# Side-chain swaps in a nanobody against a LuxR family regulator

The target is a LuxR family transcriptional regulator from an Enterorhabdus species.

Target sequence: MLGEIGSQAEAGASTAGSADQLRLQCEAIANTYLLSKREAEVMFFLARGFKSSYVQEKLYVSEGTAKTHIRHIYRKLDVHSQQQLMRLVGTVEL

Starting nanobody, numbered sequentially along the chain: EVQLVESGGGLVQAGGSLRLSCVASGILVNLARMAWYRQPPGNERDWVATIWLRTLEYADSVKGRFTVSRDNAKNTLYLQMNSLEPEDTATYYCWDRVRRIWGQGTLVTVSS

Co-folded model of the target and the binder:
Amino acid sequence: MLGEIGSQAEAGASTAGSADQLRLQCEAIANTYLLSKREAEVMFFLARGFKSSYVQEKLYVSEGTAKTHIRHIYRKLDVHSQQQLMRLVGTVEL
Amino acid sequence: EVQLVESGGGLVQAGGSLRLSCVASGILVNLARMAWYRQPPGNERDWVATIWLRTLEYADSVKGRFTVSRDNAKNTLYLQMNSLEPEDTATYYCWDRVRRIWGQGTLVTVSS
């Protein structure tokens, strides 16, 4: 059971485990800094390297709305770039 | 919800040392914007120290004597107080800046 789960889960868990860990890291940040539900969703896209245009497409929001969410996220987290955001997320110990 | 619980206060002679703990729940101390404050008897709460990520700041009155640290595995913030003076007598509180939540406080009494 563990061997079989480990084999499939290891390949999927490596990919899914990284995504699961990143999601949990982002949730911890959102809780710590009181991001809104929408801001948390946007932040999770940003943490995965997606840009404003992808956020606009996936969340069905205008460029202005997306940029406003991103600006608020950056202010709440005291970061000034997506690179800084990704570094912050990477420091979260679960 | 976030809860903060301070401990480690007590009676200590001048020149002594004491280590306070603040156990947090509902928030990660390694991410939170946290601070230590103290309230001397009959006075307002005074800022002691701030910790946020890798940034540490101290009030002038405690620099060189007090050190803030964290134990992430225990989700605990510490205040190491050395070379204590009677003027350090106060109830010590940890504080979460974002939620503006205080712990219950722990009393430190420094006798001369």

All structures and binding effects here were computed, not measured, so however reasonable they seem, they remain predictions.

## 1. R54K

With R54K in CDR2, the nanobody was expected to bind about as well as before. The swap kept the positive charge, and neither version had a reliable placement on the target. The starting sequence remained the working design.

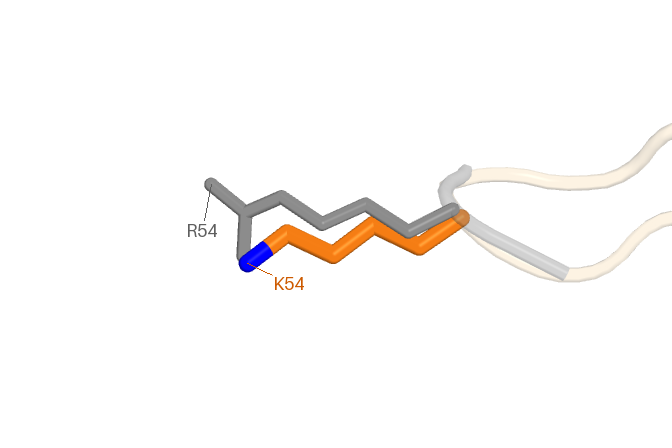
R54K, with no target residue near enough to draw; close-ups show old side chains in gray, new ones in orange and target residues in blue. The close-ups each come from a single predicted structure, whose polar contacts are dashed; the text goes by what most predictions agree on, which may be fewer bonds.

## 2. I27N, A32G, W52L

Combining I27N and A32G in CDR1 with W52L in CDR2 gave a mutant expected to be a weaker binder. All three swaps removed nonpolar surface, but without a dependable model of the complex, the loss could not be traced to any contact.

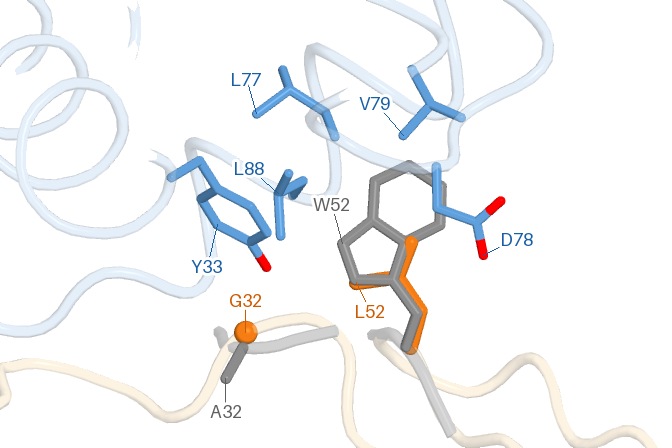
W52L and A32G near target Y33, L77, D78 and L88, with the old binder overlaid on the new pose.

## 3. G26S, I27F, A32V

The CDR1 swaps G26S, I27F and A32V were expected to make a weaker binder. Each enlarged a side chain, yet the added bulk brought no well-defined fit.

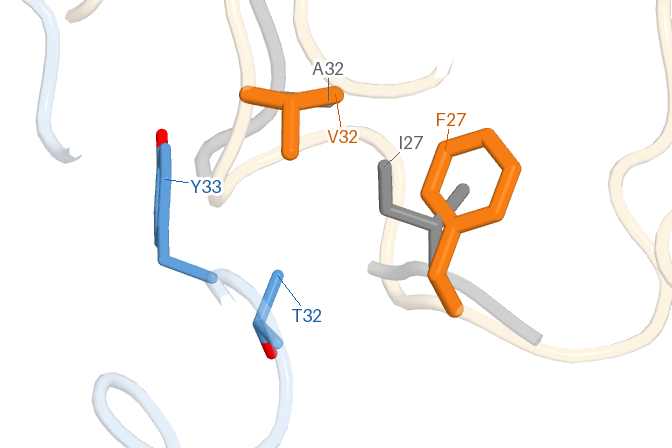
A32V and I27F beside target T32 and Y33, with the old binder overlaid on the new pose.

## 4. L28H, V98F, R99N

L28H in CDR1, with V98F and R99N in CDR3, produced what was expected to be a weaker binder. The mutant gained two rings and lost a positive charge, and its position on the target stayed uncertain.

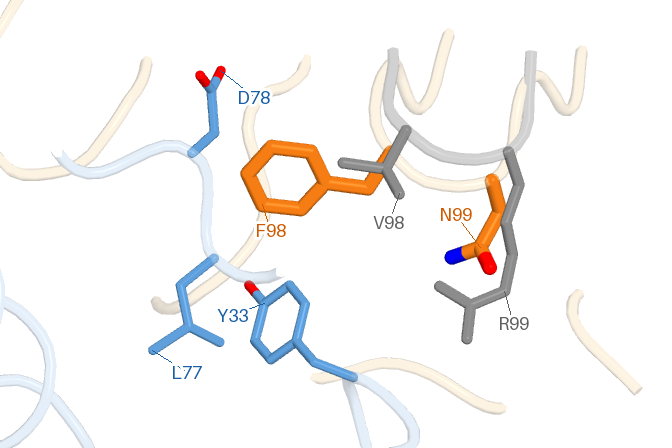
V98F and R99N near target Y33, L77 and D78, with the old binder overlaid on the new pose.

## 5. N30T, L53V, R99S

One swap per CDR, N30T, L53V and R99S, gave another mutant expected to be a weaker binder. All three shortened a side chain, though no trustworthy interface emerged to show whether reach mattered.

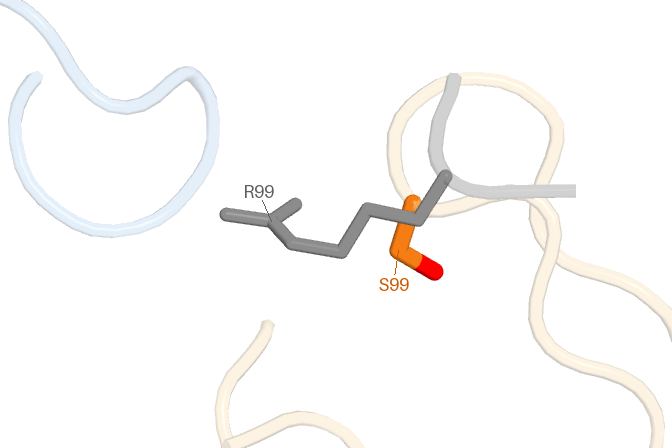
R99S, with the old binder overlaid on the new pose and no target residue in drawing range.

## 6. L31I, R54T, R99F

The mutant carrying L31I, R54T and R99F was expected to be a comparable binder. Reshaping a CDR1 side chain and removing positive charges from CDR2 and CDR3 left the docking unresolved, and the swaps were not kept.

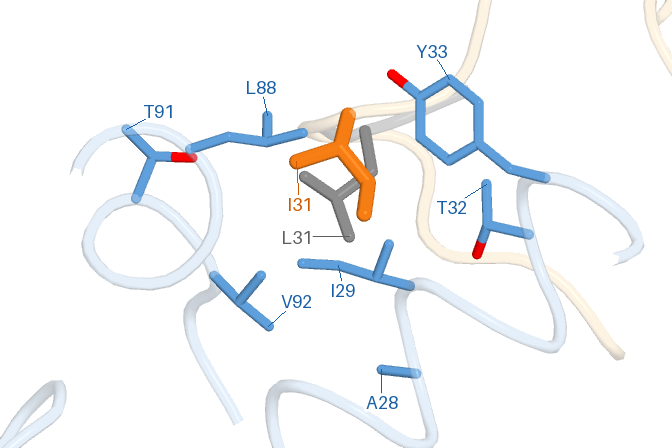
L31I among target I29, T32, Y33, L88 and V92.

## 7. G26Q, N30L, V98I

Together, G26Q, N30L and V98I were expected to yield a weaker binder. CDR1 lost a flexible glycine and traded an amide for a hydrocarbon, while CDR3 grew by one carbon. No reliable contacts distinguished their effects.

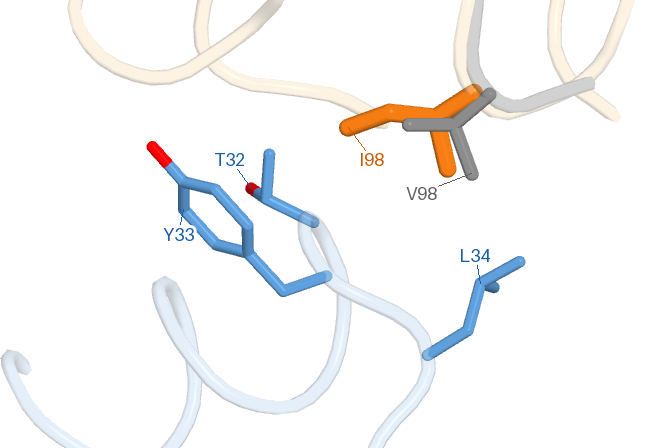
V98I beside target T32, Y33 and L34, with the old binder overlaid on the new pose.

## 8. G26D

G26D alone was expected to make the nanobody a weaker binder. Aspartate added negative charge and restricted the backbone at the start of CDR1. Either might have mattered, but the complex was too uncertain to tell.

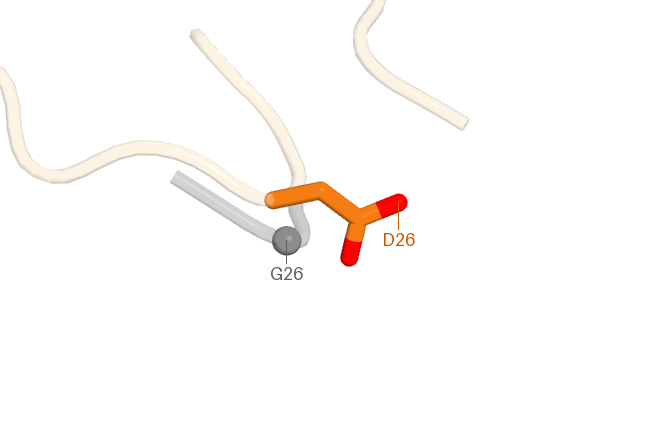
G26D, with no target residue close enough to show.

## 9. I27L, L31M, R99Y

From I27L, L31M and R99Y came a mutant expected to be a weaker binder. The CDR1 swaps preserved hydrophobic character, and the CDR3 swap replaced a charge with a ring. Again there was no settled interface to explain the result.

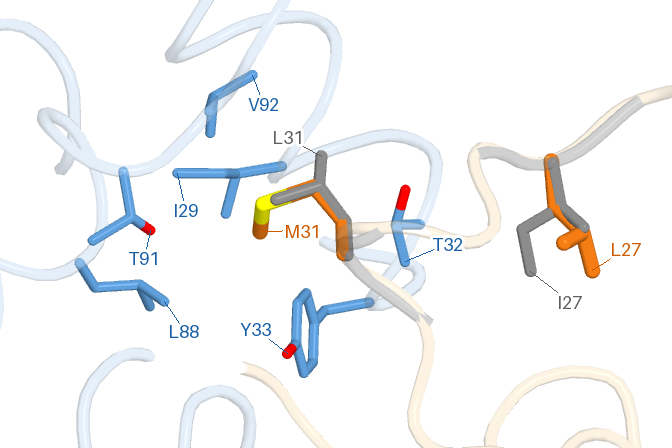
L31M and I27L near target I29, T32, Y33 and V92, with the old binder overlaid on the new pose.

## 10. L31Y, V98S, R99F

With L31Y, V98S and R99F, the nanobody was expected to be a weaker binder. New aromatic rings in CDR1 and CDR3, alongside a small polar serine, gave it no definite seat on the target.

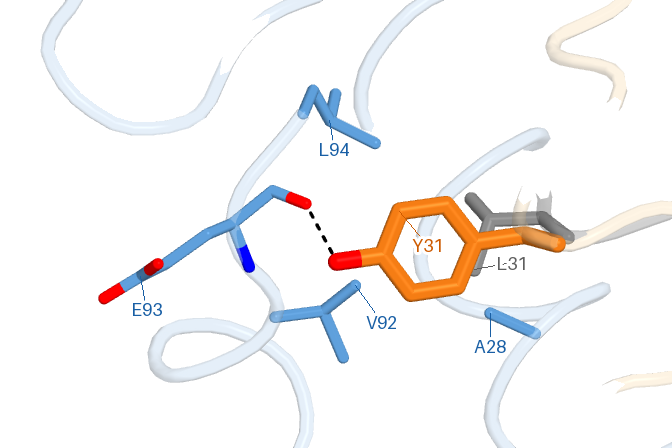
L31Y near target A28, V92, E93 and L94, with the old binder overlaid on the new pose.

## 11. L31R

L31R was expected to leave binding about the same and was set aside. Putting a charge in place of this CDR1 leucine was a large chemical change, but with neither version convincingly docked, the tie said little about the position's preferences.

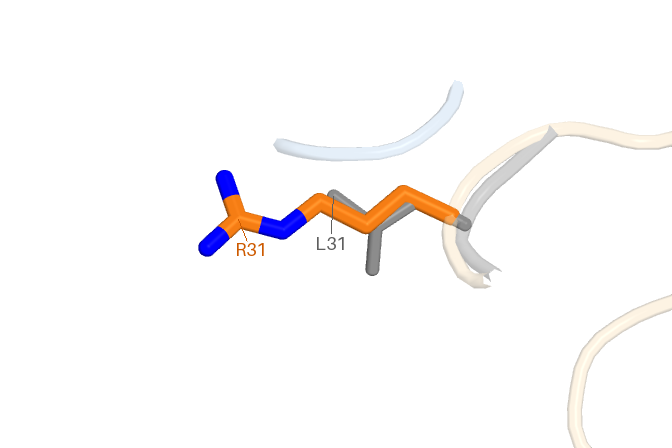
L31R, with the old binder overlaid on the new pose and no target residue near enough to draw.

## 12. G26N, L28F, L53E

The combination of G26N, L28F and L53E was expected to be a weaker binder. CDR1 became bulkier and CDR2 gained an acid, but the placement remained too doubtful to single out a cause.

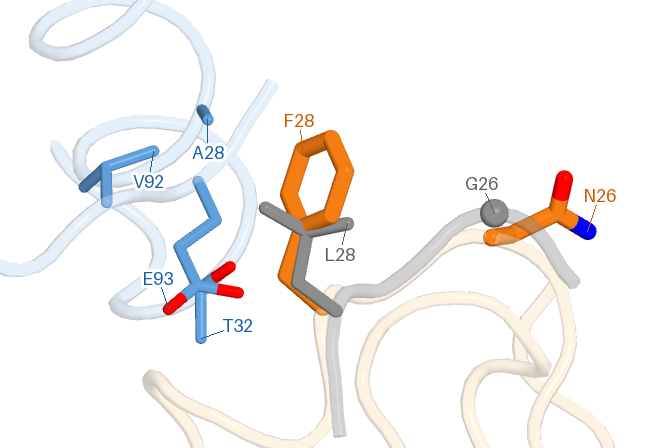
L28F and G26N near target A28, T32, V92 and E93.

## 13. G26Y

Introducing G26Y was expected to give a weaker binder. No dependable contacts appeared. Since aspartate and tyrosine had each lowered predicted binding on their own, the shared problem may have been the loss of glycine's backbone freedom.

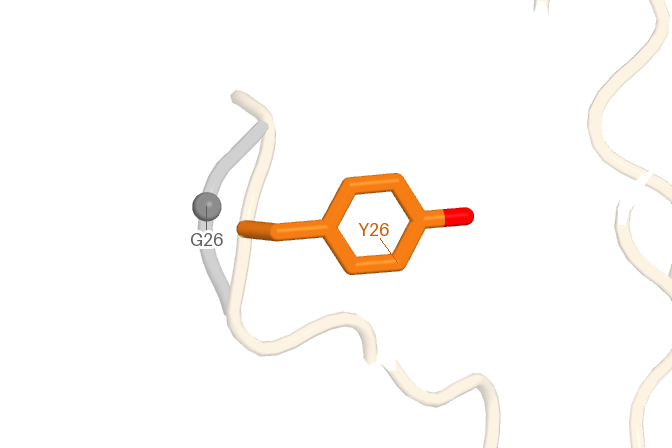
G26Y, with no target residue within drawing distance.

## 14. N30Q

The N30Q mutant was expected to be a far stronger binder. For the first time the nanobody had a well-defined placement, with Q30 in CDR1 hydrogen-bonding to the backbone of target T91 and E93, where a helix gives way to the C-terminal tail.

Glutamine carries the same amide as asparagine, one methylene farther out. That extra reach probably let it meet backbone groups that asparagine could not engage. This mutant became the working design.

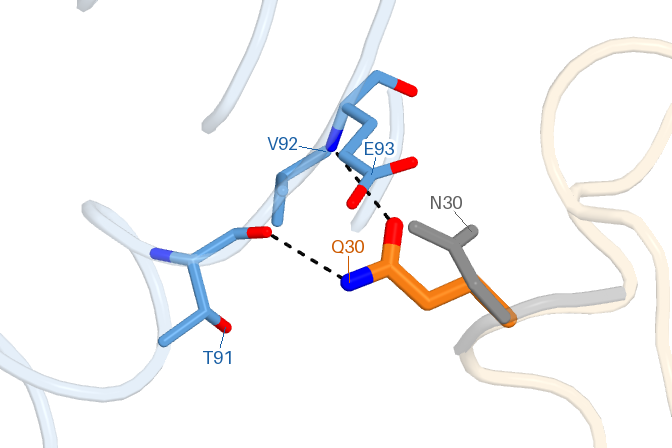
N30Q beside target T91, V92 and E93.

## 15. L28T, L31I, R54K

Adding L28T, L31I and R54K was expected to make a stronger binder, and all three were carried forward. In CDR1, T28 gave up leucine's contact with target A28 but kept the backbone hydrogen bond to target T32, which needs no particular side chain. Like the leucine before it, I31 nestled against target I29, T32, Y33 and V92 and hydrogen-bonded through its backbone to Y33. Neither arginine nor lysine at binder position 54 held a lasting contact.

The unchanged binder residue I27 newly rested against target T32. The two β-branched replacements may have adjusted how CDR1 lay on this helix, although no swap could be credited individually.

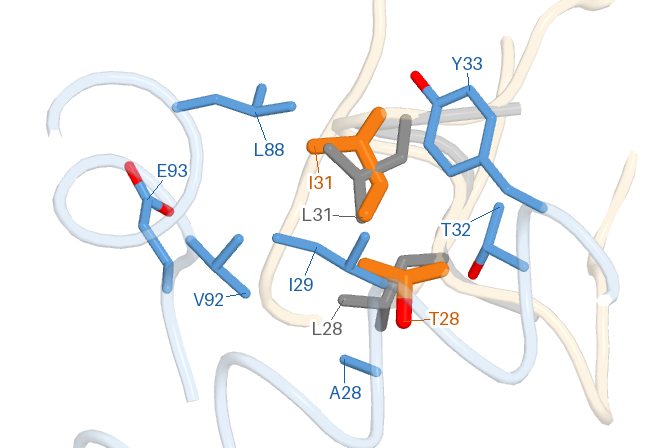
L31I and L28T among target A28, I29, T32, Y33 and V92.

## 16. I31F

I31F was expected to turn the working design into a far weaker binder. Isoleucine had fitted among target I29, T32, Y33 and V92, whereas with phenylalanine the whole placement became unreliable. Both are hydrophobic, so shape was the likely problem: a space that accepted leucine or isoleucine may have been too tight for a rigid ring. I31 stayed.

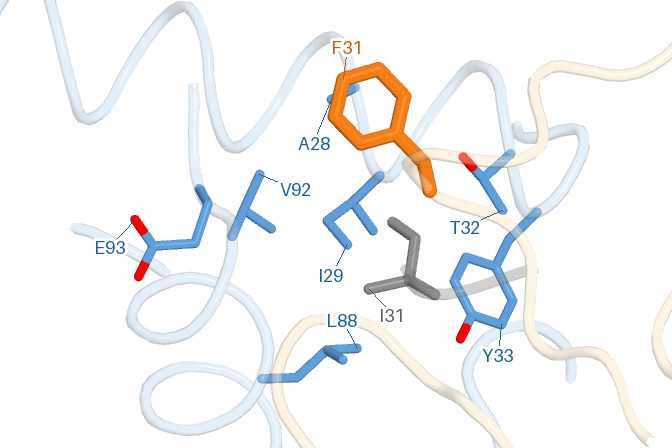
I31F among target I29, T32, Y33, L88 and V92.

## 17. G26D, V98R, R99K

A mutant with G26D, V98R and R99K was expected to be a far weaker binder than the working design. Binder G26 had only grazed target N31. In CDR3, V98 had lain against target Y33 and L34, while R99 had touched target L34 and hydrogen-bonded to the backbone of target N31.

After the swaps, no reliable interface remained. Arginine may have suited valine's nonpolar contact poorly, and lysine lacks arginine's broad hydrogen-bonding group. G26D had already been unfavorable alone, however, so the cause could not be assigned.

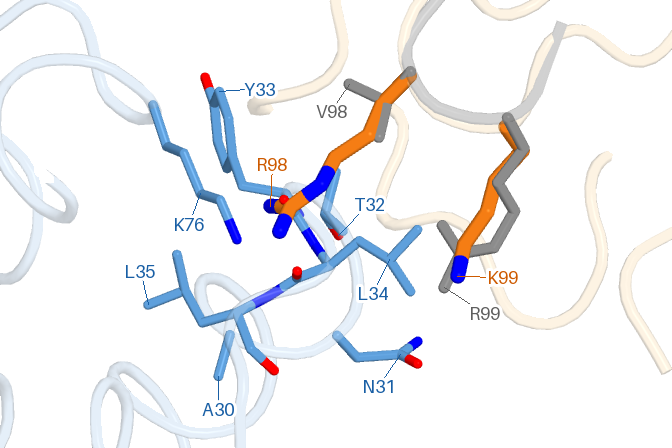
V98R and R99K near target N31, Y33, L34 and K76, with the mutant overlaid on the earlier design's pose.

## 18. G26D, Q30L, R99V

G26D, Q30L and R99V together were also expected to produce a far weaker binder. Besides bonding to the backbone of target T91 and E93, binder Q30 had leaned on target V92 and E93. A leucine side chain cannot form those hydrogen bonds, nor could valine replace R99's bond to target N31. Losing both polar anchors plausibly explained why the docking became uncertain, though G26D may have contributed.

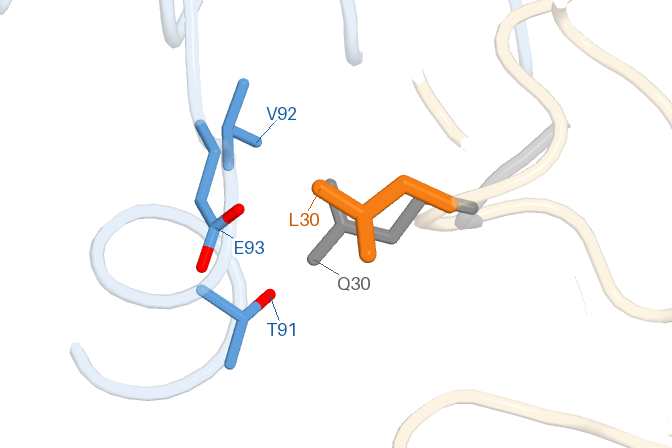
Q30L beside target T91, V92 and E93.

## 19. M34L, T55S, R97K

With M34L, T55S and R97K, one in each CDR, the nanobody was expected to be a stronger binder, and the swaps were kept. They preserved hydrophobic character, a hydroxyl and a positive charge, respectively. None of these positions touched the target consistently before or after, so contacts did not explain the gain. An indirect effect on loop shape was possible.

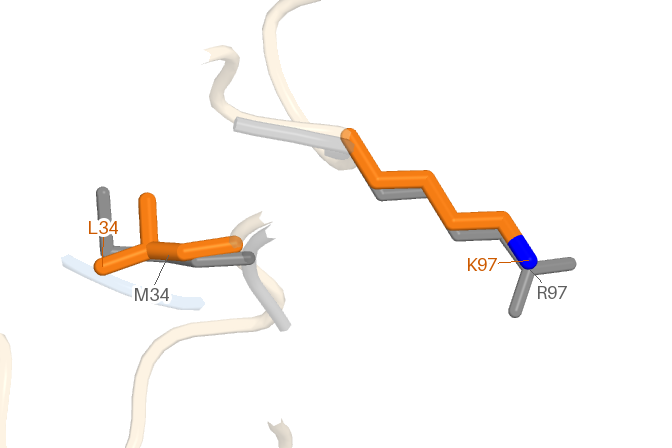
M34L and R97K, with no target residue close enough to draw.

## The final design and what the target favored

Mutant 19 was the best design overall, expected to be a far stronger binder than the start and modelled with a confident interface. It carried L28T, N30Q, L31I, M34L, R54K, T55S and R97K.

Final sequence: EVQLVESGGGLVQAGGSLRLSCVASGITVQIARLAWYRQPPGNERDWVATIWLKSLEYADSVKGRFTVSRDNAKNTLYLQMNSLEPEDTATYYCWDKVRRIWGQGTLVTVSS

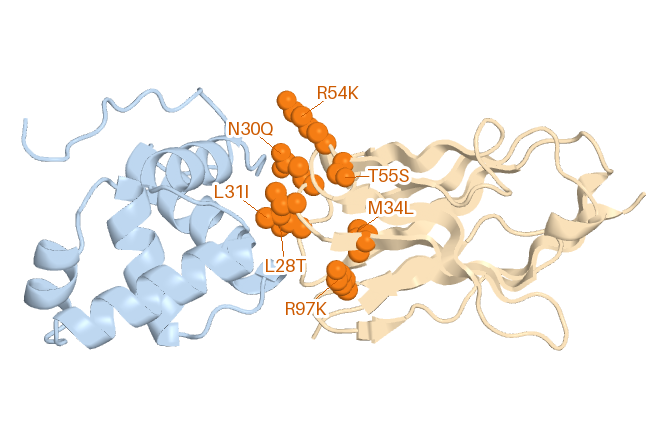
The final complex, with the target in pale blue, the binder in pale orange and side chains that differ from the start as orange spheres.

The predictions favored a CDR1 that paired polar reach with compact hydrophobic packing. The clearest preferences were glutamine at binder position 30, reaching the backbone of target T91 and E93, and a branched aliphatic residue at 31, fitting among target I29, T32, Y33 and V92. Binder I27 and the backbone of T28 added contacts with target T32.

In CDR3, the favored design retained a small hydrophobic V98 against target Y33 and L34, and a long hydrogen-bond donor, R99, reaching the backbone of target N31. In CDR2, the aromatic W52 hydrogen-bonded to target Y33 and lay against D78, while the nonpolar L53 met target L88. Framework N72 hydrogen-bonded to target E93. None of these binder residues was swapped alone, so their requirements were less certain.

The predictions argued against replacing G26, shortening the amide at binder position 30 or putting phenylalanine at 31. More tentatively, they also disfavored adding charge at 98 or removing the hydrogen-bonding side chains at 30 and 99.